# Minibinder substitutions against a YraN family protein

The target is a YraN family protein from an Acidimicrobiia bacterium.

Target sequence: MTVQNRPIINVFPTRIAAHRLRLGSLGEQLAADFLERRGLKILDRNVRIGRGEVDLIATDGKSRFVVEVKTGLETPDDHPRWNFTDRKADQVLSMARRLGMRRVDLVTVAVREDGIRIDWSPRVI

Starting binder: QNTFTIIDEGNKVLISPQGPFKQAASKYLEAIKATDISEEEKDKKINSLLDFILEKTREGLKKIQ

All structures and binding changes here are computed predictions, not measurements.

## The second strand and the helical face

According to the prediction, L14F makes the binder better at holding the target. On the binder's second strand, leucine lies against target D114, G115 and R117. Phenylalanine also reaches R112 and I116, and binder F21 settles onto the same turn. The broad ring probably covers this surface more fully. This variant becomes the template, the best design so far and the base for further substitutions.

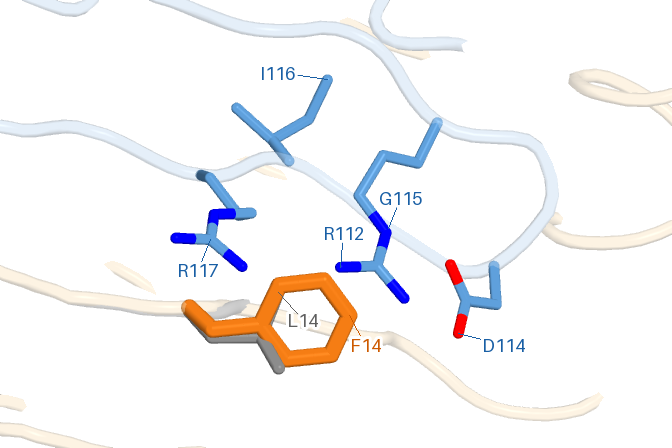
L14F beside target R112 and D114 to R117, with the old side chain gray, the new one orange and target residues blue. Here and below, any dashes link polar atoms that lie close in one sampled model; only those that persist from model to model count as bonds in the text.

L50W+L61V is predicted to be a looser binder than the template, and is dropped. Both leucines sit on the binder's second helix. In a shifted pose, W50 trades target R22, L23 and L26 for F12, P13 and L21, while the shorter V61 loses target L30 and I118. Either size change could upset the fit.

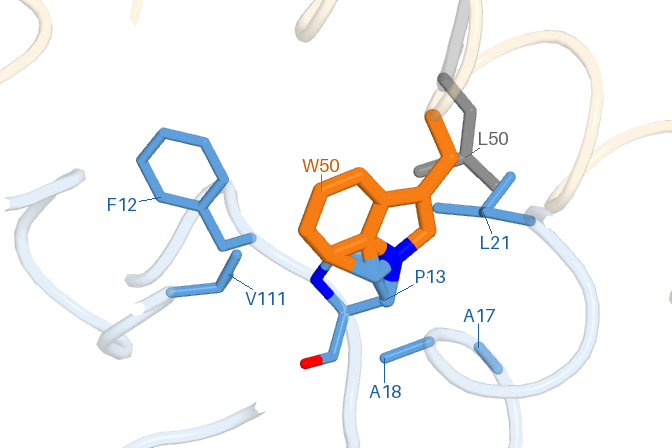
L50W near target F12, P13 and L21, with the old binder laid onto the new pose.

With I53M+I64L, predicted binding goes up, and both carry forward. I53, on the second helix, only grazes target L26 and I116, and methionine finds no steady partner. In the binder's tail, L64 keeps the backbone hydrogen bond to target R37 but packs less against F34 and R37. The contacts do not explain the gain.

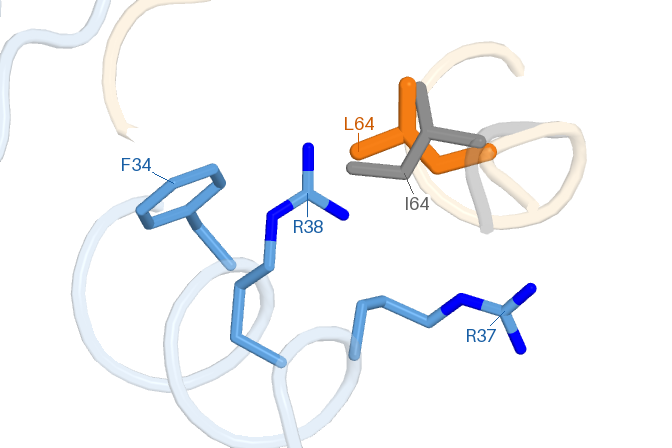
I64L beside target F34, R37 and R38.

L29F+K42R is predicted to stabilize the complex, and both join the template. On the binder's first helix, F29 keeps leucine's contacts with target L73 and E113 and adds T75 and R112. On the second helix, K42 has no steady partner, whereas R42 rests against target R15 despite their like charges. The wider ring plausibly helps, but the two effects are not separated.

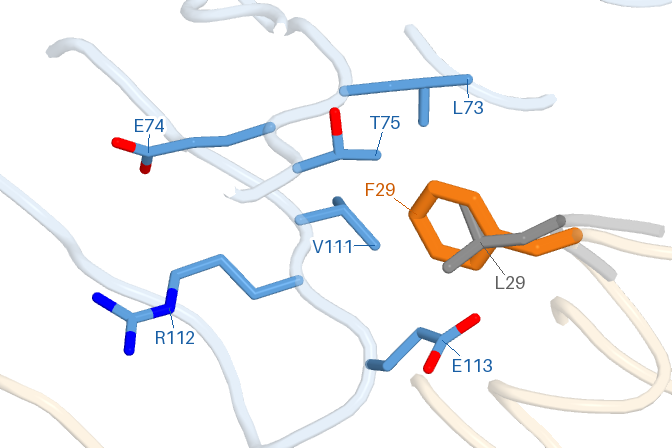
L29F beside target L73, T75, R112 and E113.

In a word, the prediction for D8M+L54I is worse. M8, on the first strand, still touches target R38 but cannot form aspartate's salt bridge. On the second helix, I54 keeps target L26 and L30 but loses Q29. Lost charge pairing or the changed branching could be responsible, and neither substitution is kept.

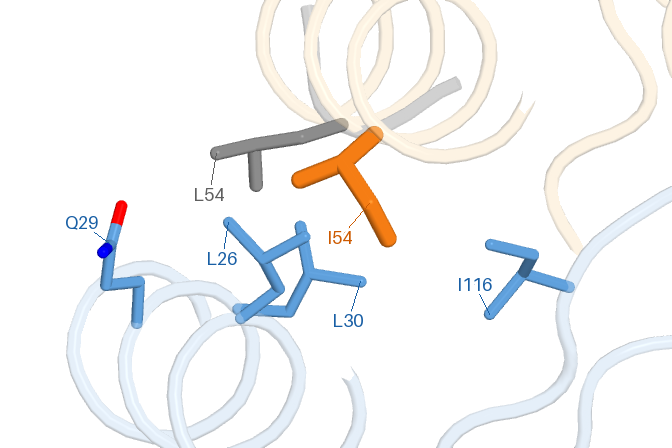
L54I among target L26, Q29, L30 and I116.

## Strand pairing, first helix and tail

The model has I15V holding the target less well, so isoleucine stays. Either residue pairs its backbone with target I116, but with valine, binder F29 loses target T75 and binder L61 loses F34. The smaller side chain may support the binder's own packing less well, an indirect effect.

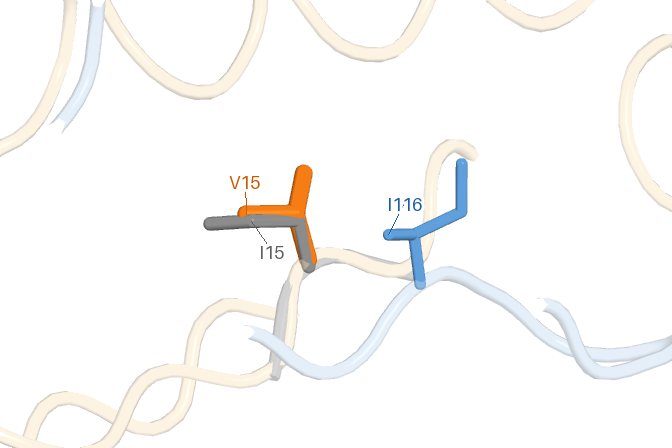
I15V opposite target I116.

A25L is indistinguishable from the template in predicted binding and is not adopted. On the first helix, leucine adds target G115 to alanine's contact with E113. Meanwhile binder S16 loses its hydrogen bond to the target D114 backbone, and binder V13 leaves I118. Gains and losses appear to cancel.

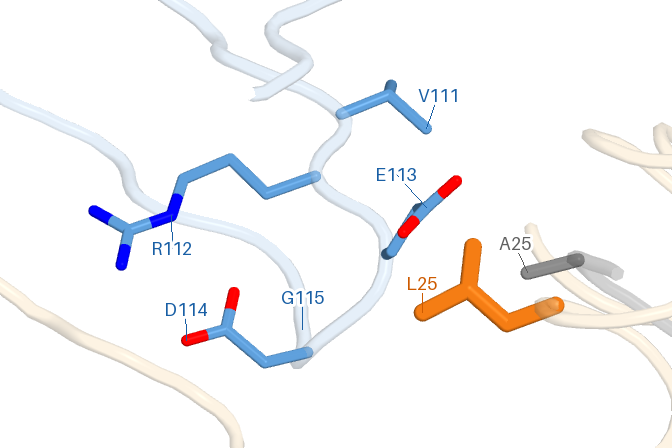
A25L beside target E113 and G115.

With L64W, predicted binding falls sharply. The tail leucine only brushes target F34 and R38, whereas tryptophan lies against R37 and R38. However, binder L61 loses its packing with target L30, F34 and I118. The bulky ring seems to gain a peripheral contact at the expense of a central hydrophobic one, and the template keeps L64.

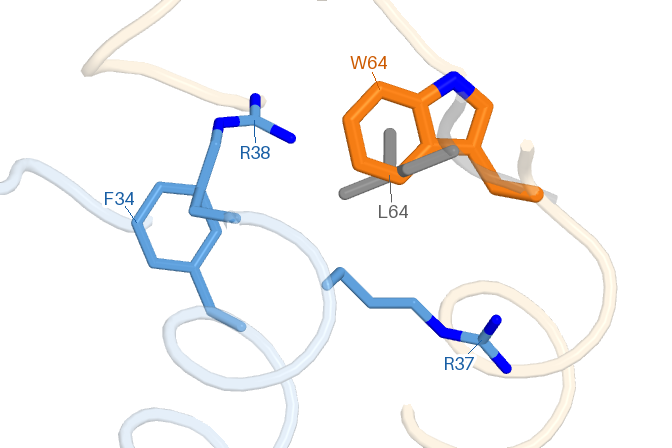
L64W beside target F34, R37 and R38.

Y28K+L61Q is predicted to destabilize the complex greatly and is discarded. Y28, on the first helix, hydrogen-bonds to target H19 and packs against H19 and L73, while binder L61 covers target L30, F34 and I118. Neither replacement holds a steady contact, and the pose moves. Flexible polar side chains probably suit these largely nonpolar sites poorly.

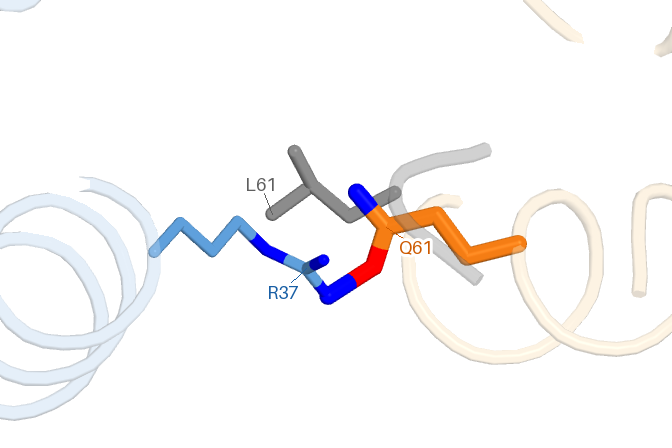
L61Q near target R37, with the old binder laid onto the new pose.

## Around the target's hairpin

The computed verdict on F14N+L50I is much worse, so the template stands. N14 hydrogen-bonds to target R117 and touches it, but gives up the ring's coverage of R112 and D114 to I116. Binder I50 retains only L23 of leucine's target partners, losing R22 and L26. Both sites lose packing, which the new hydrogen bond apparently cannot offset.

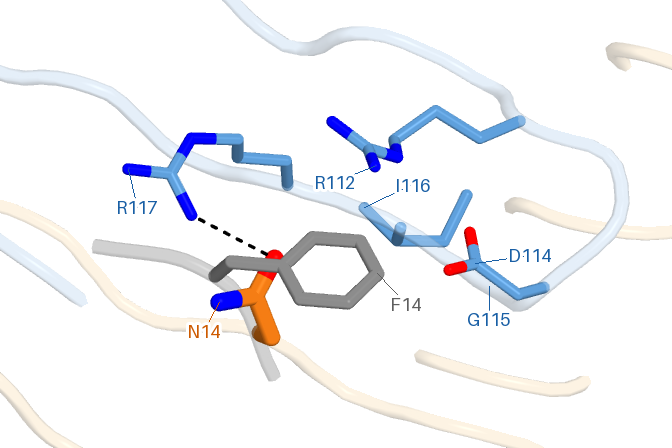
F14N beside target R112 and D114 to R117.

By the prediction, V13M+L54N leaves the binder far worse at holding the target, and it is set aside. On the second strand, M13 keeps the backbone pairing with target I118, but its side chain leaves I118 and touches R37 as well as F34. Binder N54 hydrogen-bonds to target Q29 but loses L30. Both changes thin the hydrophobic packing, a likely cause.

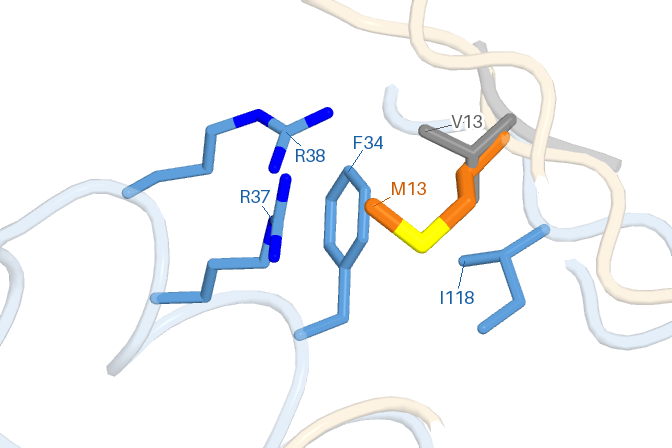
V13M among target F34, R37, R38 and I118.

F29R is predicted to bind far more loosely than the template and is not kept. Arginine forms a salt bridge with target E113 but abandons the ring's packing on L73, T75, R112 and E113. Binder Y28 and I32 also lose target H19. As a lone substitution, it suggests that nonpolar coverage matters more here than charge pairing.

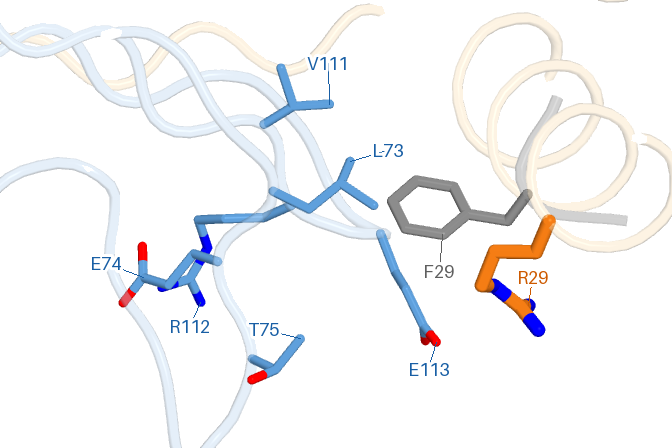
F29R beside target L73, T75, R112 and E113.

For I15M+Q65V, predicted binding goes down, leaving the template as it is. M15 preserves the backbone pairing with target I116, but binder F21 slips off target D114 and G115. At the binder's C-terminus, V65 loses glutamine's backbone hydrogen bond to target R38 and only skims R37 and R38. Either change could carry the cost.

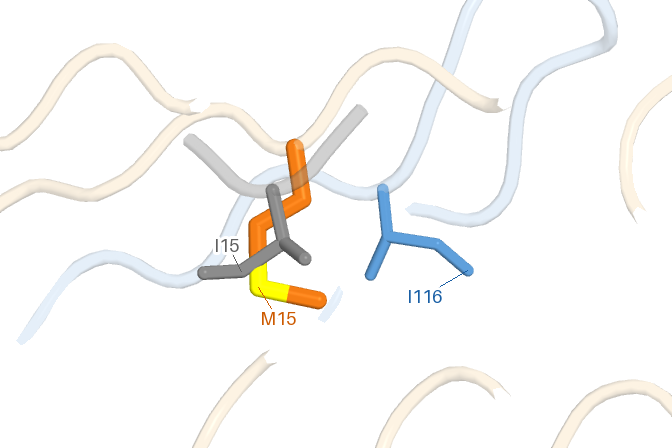
I15M opposite target I116.

F14Y+L61H strongly destabilizes the modelled complex and is dropped. Y14 retains all of phenylalanine's contacts and adds hydrogen bonds to target D114. Binder H61 keeps a backbone bond to target R37 and leans on that residue, but vacates L30, F34 and I118. That lost packing is the likelier cause, though tyrosine is not tested alone.

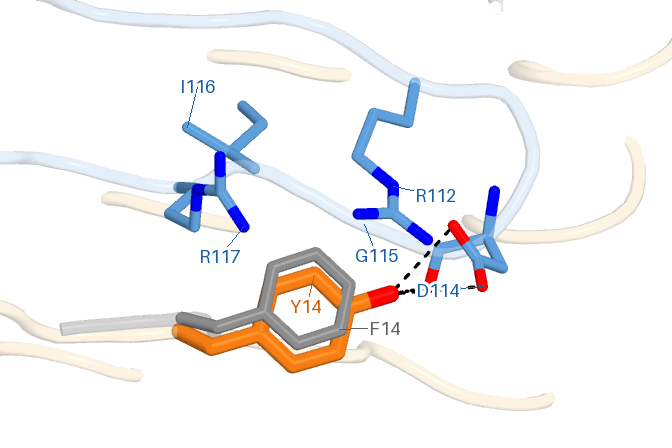
F14Y beside target R112 and D114 to R117.

Summed up, F14R+Y28F is predicted to be far worse, and neither is retained. Binder R14 touches only target R117, bringing positive charges together, and binder F21 comes off the hairpin turn. Binder F28 keeps target L73 but, lacking tyrosine's hydroxyl, loses the hydrogen bond to H19, along with the packing there. Repulsion and lost contacts may both contribute.

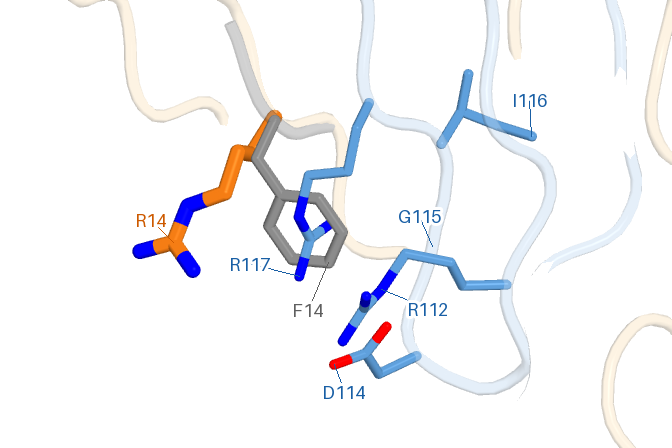
F14R beside target R112 and D114 to R117.

## Helix contacts and interface edges

In the model, F21V+L50F makes the binder much worse at holding the target. On the first helix, F21 covers target D114, G115 and I116, while the smaller valine has no steady contact. The pose shifts, and binder F50 keeps target L23 but exchanges R22 and L26 for G72, L73 and V111. Shrinking one side chain and enlarging the other probably spoils the fit, and the template is unchanged.

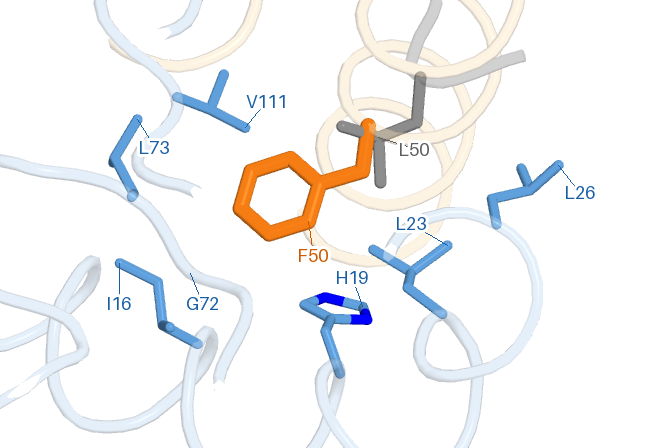
L50F near target L23, G72, L73 and V111, with the old binder laid onto the new pose.

N11Y+F29H is expected to bind more loosely than the template and is passed over. In the loop between the binder's strands, Y11 keeps asparagine's backbone pairing and packing with target W120 and adds P122. Binder H29 holds target L73 and E113 but loses T75 and R112. A smaller, more polar ring may cover this patch less well, though the accompanying substitution leaves that uncertain.

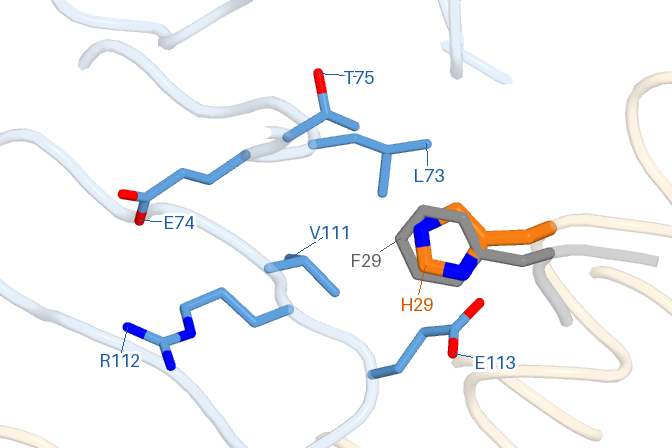
F29H beside target L73, T75, R112 and E113.

With Q23V+L64I, predicted binding stays about level, so the template is retained. Position 23, on the first helix, has no steady target contact as either residue. Restoring binder I64 brings back packing on target F34 and R37 and a backbone hydrogen bond to R37, with no evident net benefit.

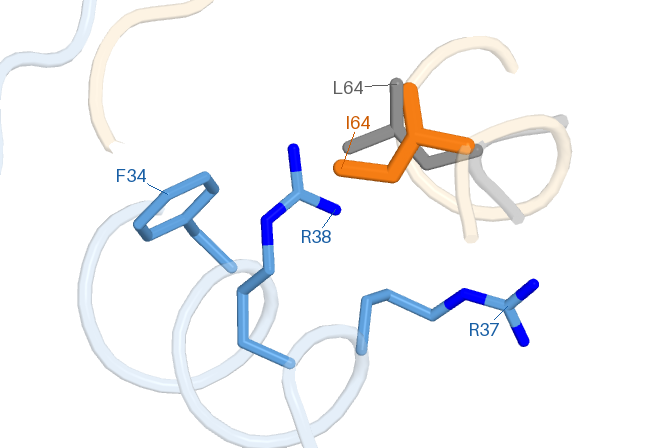
L64I beside target F34, R37 and R38.

## What the target wants

The best design carries L14F+L29F+K42R+I53M+I64L and is predicted to bind far better than the starting binder, with a confidently modelled interface.

Final binder: QNTFTIIDEGNKVFISPQGPFKQAASKYFEAIKATDISEEERDKKINSLLDFMLEKTREGLKKLQ

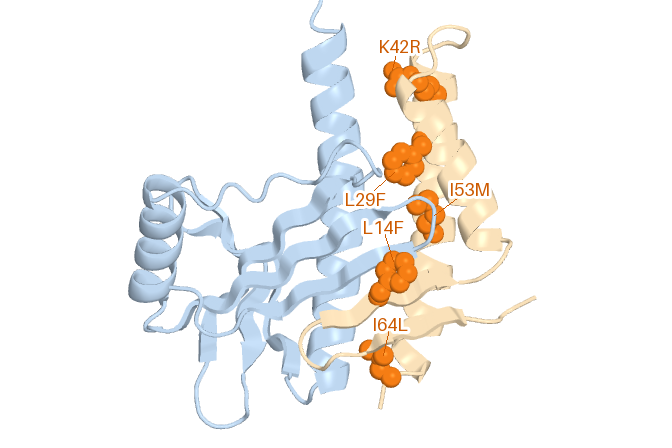
The final complex, with the target pale blue, the binder pale orange and side chains that differ from the start as orange spheres.

The predictions favor a binder that pairs its backbone with the target's strand, through binder N11, V13 and I15 opposite target W120, I118 and I116. Isoleucine is preferred over valine at 15, even though its contact is through the backbone. Around the target's hairpin turn and the neighboring L73, they favor aromatic rings at binder positions 14, 21 and 29, with Y28 hydrogen-bonding to target H19. The evidence is most direct for F14 and F29, each probed by a single substitution.

Along the target's helix, they favor leucines at binder positions 50, 54 and 61, covering target L23, L26, L30 and F34. Every variant replacing one is predicted to bind less well, although each includes a second change. Salt bridges border this packing, joining binder D8, E39 and R58 to target R38, R15 and D33, respectively.

The predictions argue against trading nonpolar coverage for a hydrogen bond or salt bridge, placing a positive charge at binder position 14 beside target R117, and putting large rings at binder positions 50 or 64. An added contact appears worthwhile only when the surrounding packing survives it.